# Mutating a nanobody against a TNT 1-94-like beta-barrel protein

The target is Retrovirus-related Pol polyprotein from transposon TNT 1-94-like beta-barrel domain-containing protein.

Target sequence: MSDITSWVMDTGCGSHICTSMQNLHECRQLTEGEIQLKVGNGALVYALAVGTYSLSLPSGLILHLNNCLFVPSMSRNIISVSCLDKAEFSFIVKDKTLSVFRNDIFYASAKMTNGLYVLDMDTTIYNVDVKRNKPNSLNLAY

Starting nanobody, numbered sequentially: QVQLVESGGGLVQAGGSLRLSCAASGSISSNSVMGWYRQAPGKQRELVAAIRGSTPVFYADSVKGRFTLSRDNAKNTVYLQMNSLKPEDTAVYYCNVLIRNQYWGQGTQVTVSS

Predicted starting complex, target first:
């Protein structure tokens, strides 16, 4: 099931990718063909812009995805695990759930759905995990 | 600062056509990415079509072959020609431009009756 607002945690992509420019900020327009992506069927798709995507999480935290590529032809939004790893996030994968932490603060979890870890955006699921998070009014770029 | 004004929405019977316009005021590069989004009641806002310069670069699968996006750079205006309209196309249509930040219009209602 494709959901153009869903986010997939992906270890095989070196860039964050969004399919909508709605929350994309500080943008630079990309020239035609400047950045090309090869998708699973071998086709090339092109990024139209690059910027910082602000993603509001059910935990109450905001995840700023730096250098996020706007690729409207993608079927899903992608969070690059390697990009978050470089920003000192850590991950626990257990029981078909991928959980995301930074400095021991829980940010989000993603459940396996049809072989993909799809980020959970339901606030009722995250309420127990939010008790681990300190109140945070500061938005941080990652 | 950029302001966007949508027009051209309305009520139309299934199979009919509408042409939406989005006039932009302010400083906009001819290479800016502009797009149309739509939001039906109870659904999330979805990107319908996008154009860079005068070249359309995206159409949603649900509208391919029926909708055509064009741009008149002299008037800073984008047009969405919507043909063969279906009740499923009923939504508020929003114009958007991406420069350094995003700018949105207030939306125009499109209602397609059976």
């Amino acid at each position: 099931m494709s959901d153009i607002t869903s986010w997939v945690m992906d270890t095989g992509c070196g860039s964050h990718i969004c399919t909508s420019m709605q929350n994309l900020h500080e943008c630079r327009q990309l020239t035609e063909g400047e950045i090309q992506l090869k998708v699973g069927n071998g086709a090339l798709v092109y990024a139209l812009a690059v910027g910082t995507y602000s993603l509001s999480l059910p935990s109450g935290l905001i995840l700023h995805l730096n250098n996020c590529l706007f690729v409207p032809s993608m079927s899903r939004n992608i969070i690059s695990v390697s990009c978050l790893d470089k920003a000192e996030f850590s991950f626990i994968v257990k029981d078909k759930t991928l959980s995301v932490f930074r400095n021991d603060i829980f940010y989000a979890s993603a459940k396996m759905t049809n072989g993909l870890y799809v980020l959970d955006m339901d606030t009722t699921i995250y309420n127990v995990d939010v008790k681990r998070n300190k109140p945070n009014s500061l938005n941080l770029a990652y | 600062q950029v302001q966007l004004v949508e027009s051209g929405g309305g009520l139309v019977q299934a199979g009919g056509s509408l042409r939406l316009s989005c006039a932009a005021s302010g400083s906009i590069s001819s290479n800016s990415v502009m797009g149309w989004y739509r939001q039906a009641p109870g659904k999330q806002r979805e990107l319908v079509a996008a154009i860079r310069g005068s070249t359309p670069v995206f159409y949603a699968d649900s509208v391919k072959g029926r909708f055509t996006l064009s741009r008149d750079n002299a008037k800073n205006t984008v047009y969405l020609q919507m043909n063969s309209l279906k009740p499923e196309d009923t939504a508020v249509y929003y114009c958007n431009v991406l420069i350094r930040n995003q700018y949105w219009g207030q939306g125009t209602q499109v209602t397609v009756s059976s």

Every structure and outcome here is a computed prediction, not a laboratory measurement.

## Step 1: N96W/Q102F

The N96W/Q102F variant is predicted to bind about as tightly as the starting design. The start has no reliable placement on the target, whereas here both new CDR3 rings reach target M21, and F102 also meets target L24, C27 and F70. These hydrophobic contacts bring no overall gain, so the start remains the current lead.

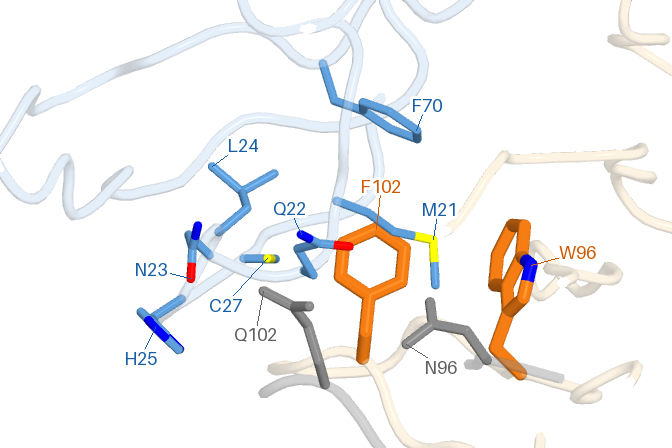
N96W/Q102F near target M21, L24, C27 and F70, with old side chains gray, new ones orange and target residues blue. Here and below, any dashes link polar atoms that lie close in one sampled model; the text goes by what most predictions agree on, which may be fewer bonds.

## Step 2: F58L/I99V

If F58L/I99V is applied, predicted binding goes down. The mutations shrink hydrophobic side chains in CDR2 and CDR3, but neither design docks convincingly, so contacts cannot explain the loss. The pair is dropped.

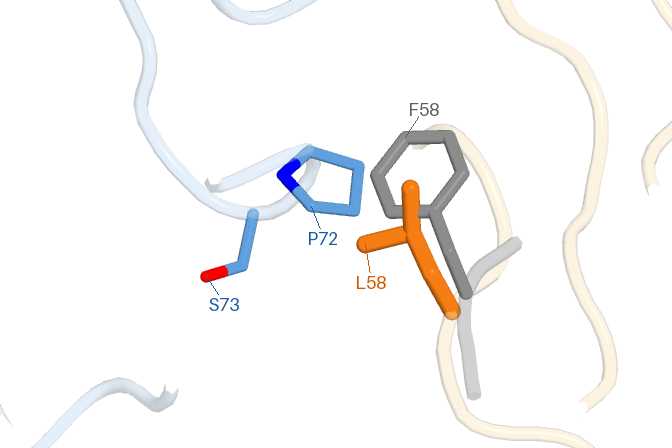
F58L beside target P72 and S73.

## Step 3: S32D/I99V

When you put S32D/I99V into the binder, predicted affinity holds. Adding a negative charge to CDR1 while trimming CDR3 leaves the binding mode unresolved, and the current lead stays.

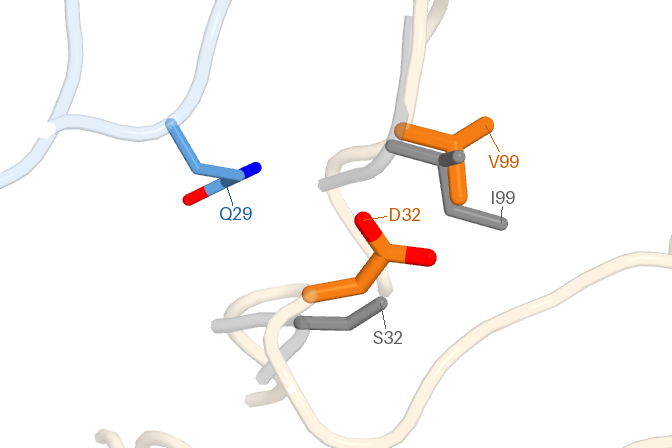
S32D/I99V with target Q29.

## Step 4: G35F/L98I

The G35F/L98I variant is expected to bind worse. CDR1 gains a bulky ring and CDR3 a side chain that branches closer to the backbone. With no dependable geometry, neither can be singled out, and both are discarded.

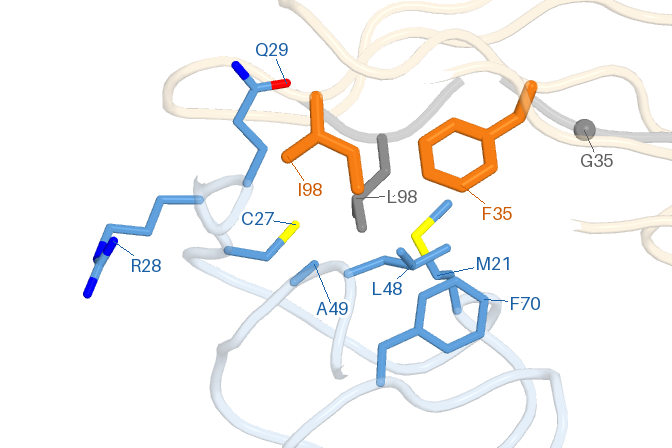
G35F/L98I near target M21, C27, Q29, L48 and F70.

## Step 5: L98V

Taken alone, L98V is predicted to bind less tightly than the current lead. The binder still has no settled position, though valine's shorter side chain suggests that reach matters here. Leucine stays.

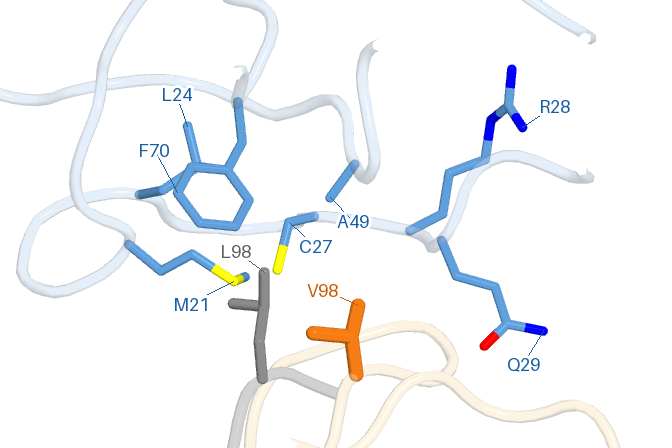
L98V near target M21, C27, Q29 and F70.

## Step 6: V33I

If V33I is applied, modelled binding goes up. The binder now docks in a defined way, with I33 in CDR1 resting against target M21, Q29 and L48. Isoleucine keeps valine's branching and adds one carbon, which plausibly fills this largely hydrophobic patch better. V33I becomes the current lead.

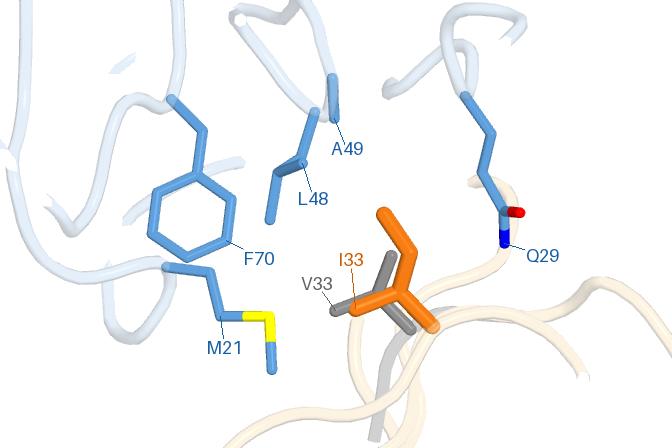
V33I among target M21, Q29 and L48.

## Step 7: S32N/N101Q

When you introduce S32N/N101Q, predicted affinity falls. Binder position 32 only grazes target Q29 either way. In CDR3, N101 hydrogen-bonds to the target E26 backbone, while the longer Q101 finds no lasting partner.

Binder I33, Y37 and R100 also lose contacts with target M21, S20 and E26, respectively. New contacts with target Q29 and L48 apparently fail to compensate, and the pair is dropped.

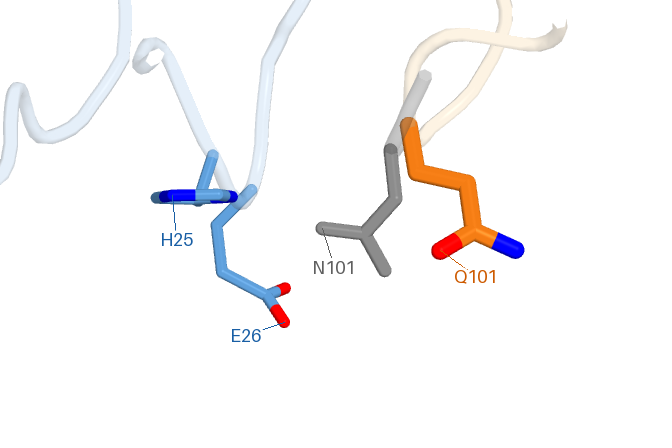
N101Q beside target H25 and E26.

## Step 8: T55R

The T55R variant is expected to bind about equally well. T55 in CDR2 makes no stable contact, whereas arginine forms a salt bridge with target E32, and binder R52 gains a hydrogen bond to the target L48 backbone. The cost of taking charged groups out of water may offset the attraction. The current lead is unchanged.

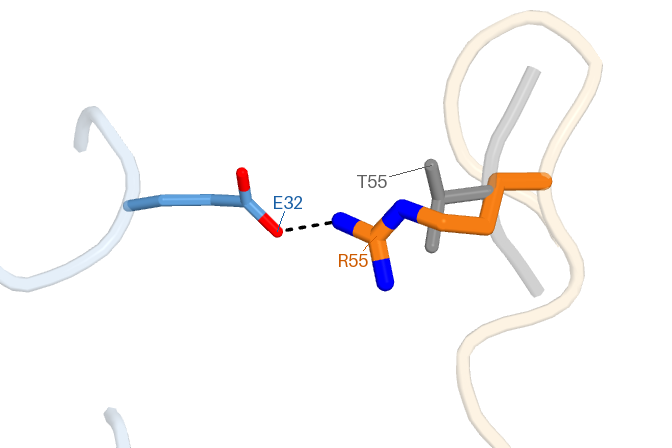
T55R with target E32.

## Step 9: L98I

On its own, L98I is predicted to bind about as tightly as the current lead. Binder L98 lies against target M21 and C27, and its backbone hydrogen-bonds to target Q29. Isoleucine instead leans on M21 and Q29.

The backbones of binder N31 and I33 gain bonds to target Q29, while bonds to target S20 and E26 disappear. The trade looks even, and leucine stays.

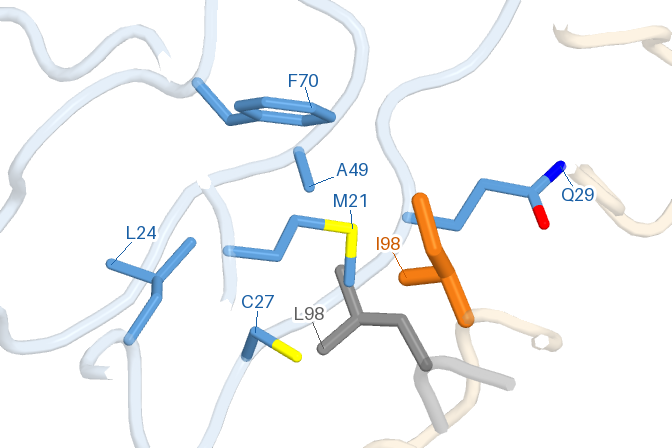
L98I near target M21, C27 and Q29.

## Step 10: I33P/L98V

If I33P/L98V is applied, predicted binding drops sharply. Both original residues engage target M21 and Q29, and without them the binder no longer docks reliably. Proline restricts the backbone and removes its NH, while valine shortens position 98, so either could contribute. Neither is kept.

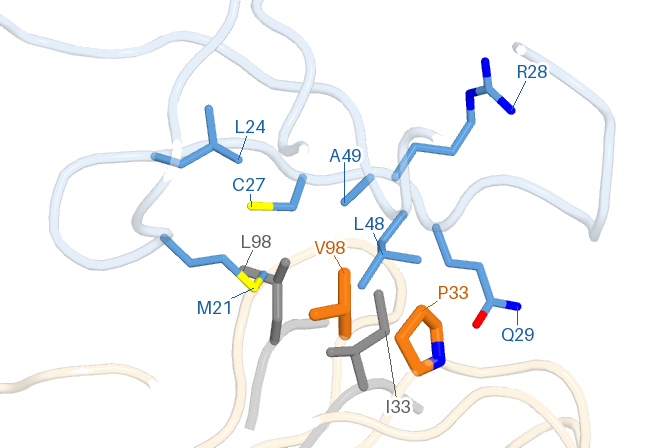
I33P/L98V near target M21, C27, Q29 and L48.

## Step 11: I99A

When you put I99A into the binder, predicted affinity rises greatly. I99 in CDR3 only brushes target C27 and Q29, and alanine makes no persistent contact.

Elsewhere, the backbones of binder N31 and I33 gain hydrogen bonds to target Q29, and binder L98 exchanges its bond to Q29 for packing. Binder Y37 loses its bond to target S20, and binder V57 leaves target L48.

Removing bulk may let the loops settle more comfortably. However, the same CDR1 bonds appear with L98I without a gain, so they cannot be the whole explanation. The current lead is now V33I/I99A.

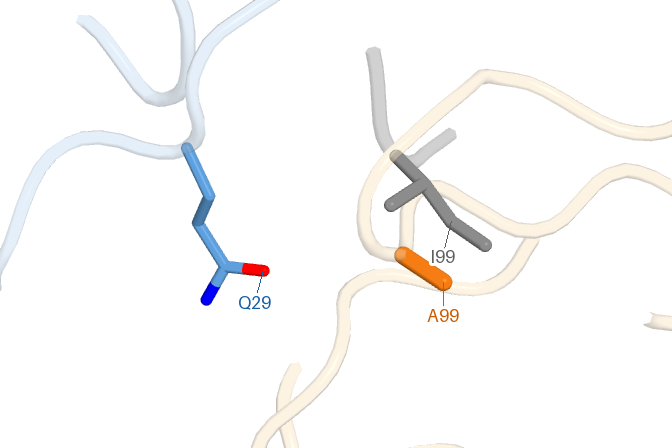
I99A beside target Q29.

## Step 12: I33Y/F58M

The I33Y/F58M variant is expected to bind far worse. In the current lead, binder I33 fits against target Q29 and L48, and binder F58 covers target P72 and S73. The variant has no trustworthy placement. Tyrosine may be too large, or methionine a poor substitute for a ring against proline, but the pair cannot tell us which. Both are discarded.

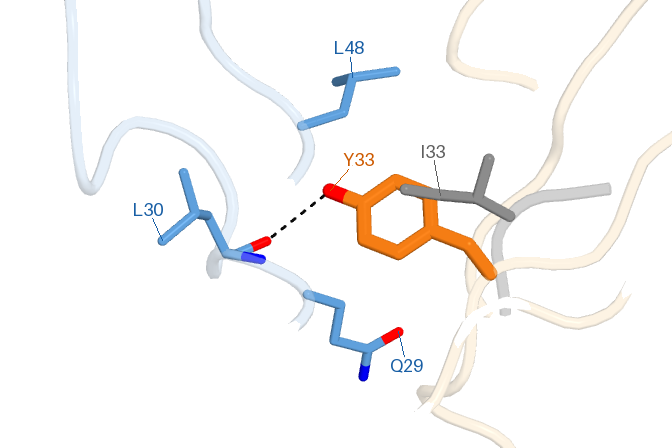
I33Y near target Q29, L30 and L48.

## Step 13: M34V

Taken alone, M34V is predicted to weaken binding. Neither residue at this CDR1 position holds a target contact, yet framework R45 loses touch with target Q22. Position 34 usually faces the nanobody's core, so the effect may be indirect. Methionine stays.

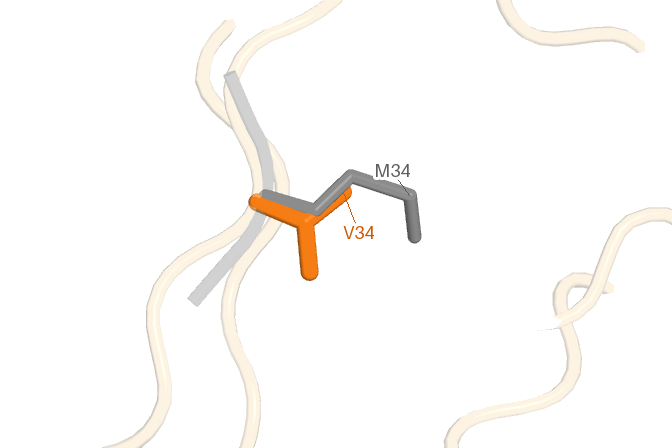
M34V, with no target residue close enough to draw.

## Step 14: N31Q

If N31Q is applied, modelled binding stays flat. This CDR1 position hydrogen-bonds to target Q29 through its backbone both before and after, which may be why a longer side chain matters little. The mutation is not kept.

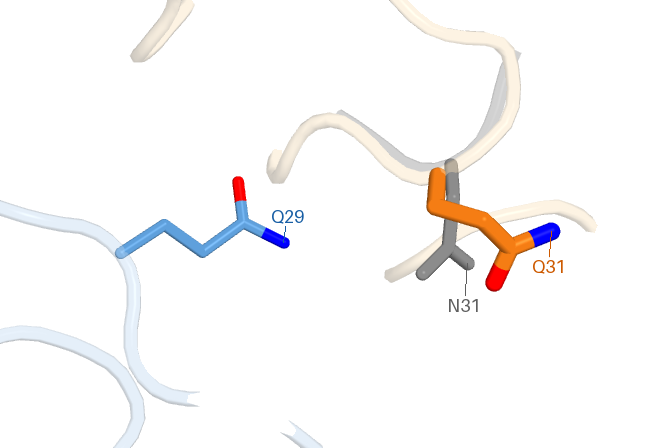
N31Q with target Q29.

## Step 15: R52S

When you introduce R52S, predicted affinity falls steeply. R52 in CDR2 hydrogen-bonds to the target L30 backbone and lies along target E32. Serine bonds to target Q29 instead, which apparently cannot replace arginine's reach and positive charge. Arginine stays.

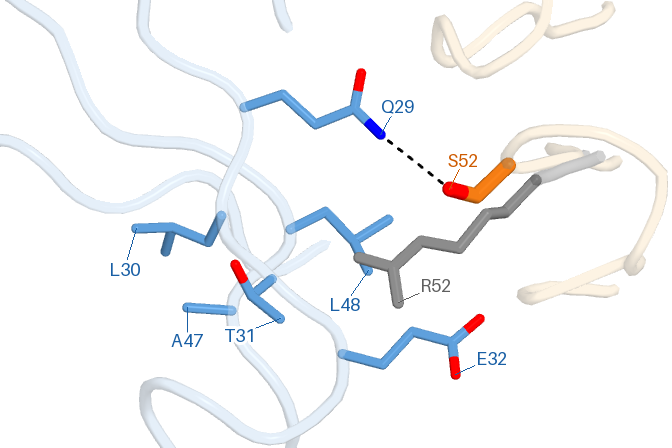
R52S near target Q29, L30 and E32.

## Step 16: N31H/T55R

The N31H/T55R variant is expected to bind better. Binder H31 keeps the backbone bond to target Q29, and binder R55 adds a salt bridge to target E32 where threonine has no regular partner.

The bridge is tempting to credit, but T55R alone is neutral on an earlier lead, and N31H is never tested alone. The gain belongs to the pair, which is carried forward.

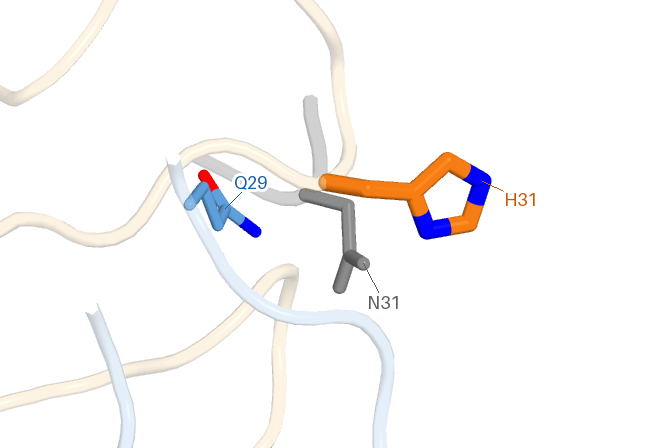
N31H beside target Q29.

## The resulting design: N31H/V33I/T55R/I99A

This is the best design overall, with a confidently modelled interface and far better predicted binding than the start.

Its sequence: QVQLVESGGGLVQAGGSLRLSCAASGSISSHSIMGWYRQAPGKQRELVAAIRGSRPVFYADSVKGRFTLSRDNAKNTVYLQMNSLKPEDTAVYYCNVLARNQYWGQGTQVTVSS

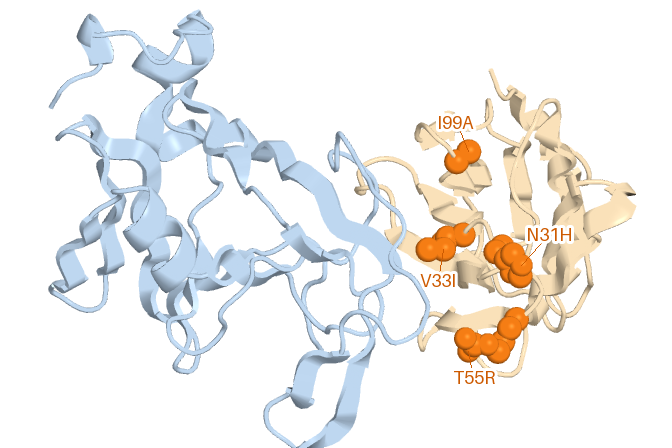
The whole complex, with the target pale blue, the binder pale orange and the N31H/V33I/T55R/I99A side chains as orange spheres.

## What this target wants from a binder

The predictions favor medium-sized aliphatic side chains around target Q29: isoleucine at binder position 33, reaching target L48, and leucine at 98, reaching target M21 and C27. Isoleucine is also tolerated at 98, and neighboring 99 does far better as a small alanine. CDR1 bonds to target Q29 through the backbones of 31 and 33, and position 31 accepts several polar side chains.

In CDR2, the predictions favor a long, positive arginine at 52, facing target L30 and E32. A second arginine at 55 is favored in combination with binder H31.

Other binder residues complete the modelled interface, though none is varied alone. F58 and L47 cover the target's F70, P72 and S73 patch. Binder Y37, R45, Q102 and W104 line the target stretch from S20 to L24, and binder Q44 meets target T5.

The predictions disfavor serine at binder position 52 and valine at 34 or 98. Proline or tyrosine at 33 also looks risky, although each is seen only alongside another mutation.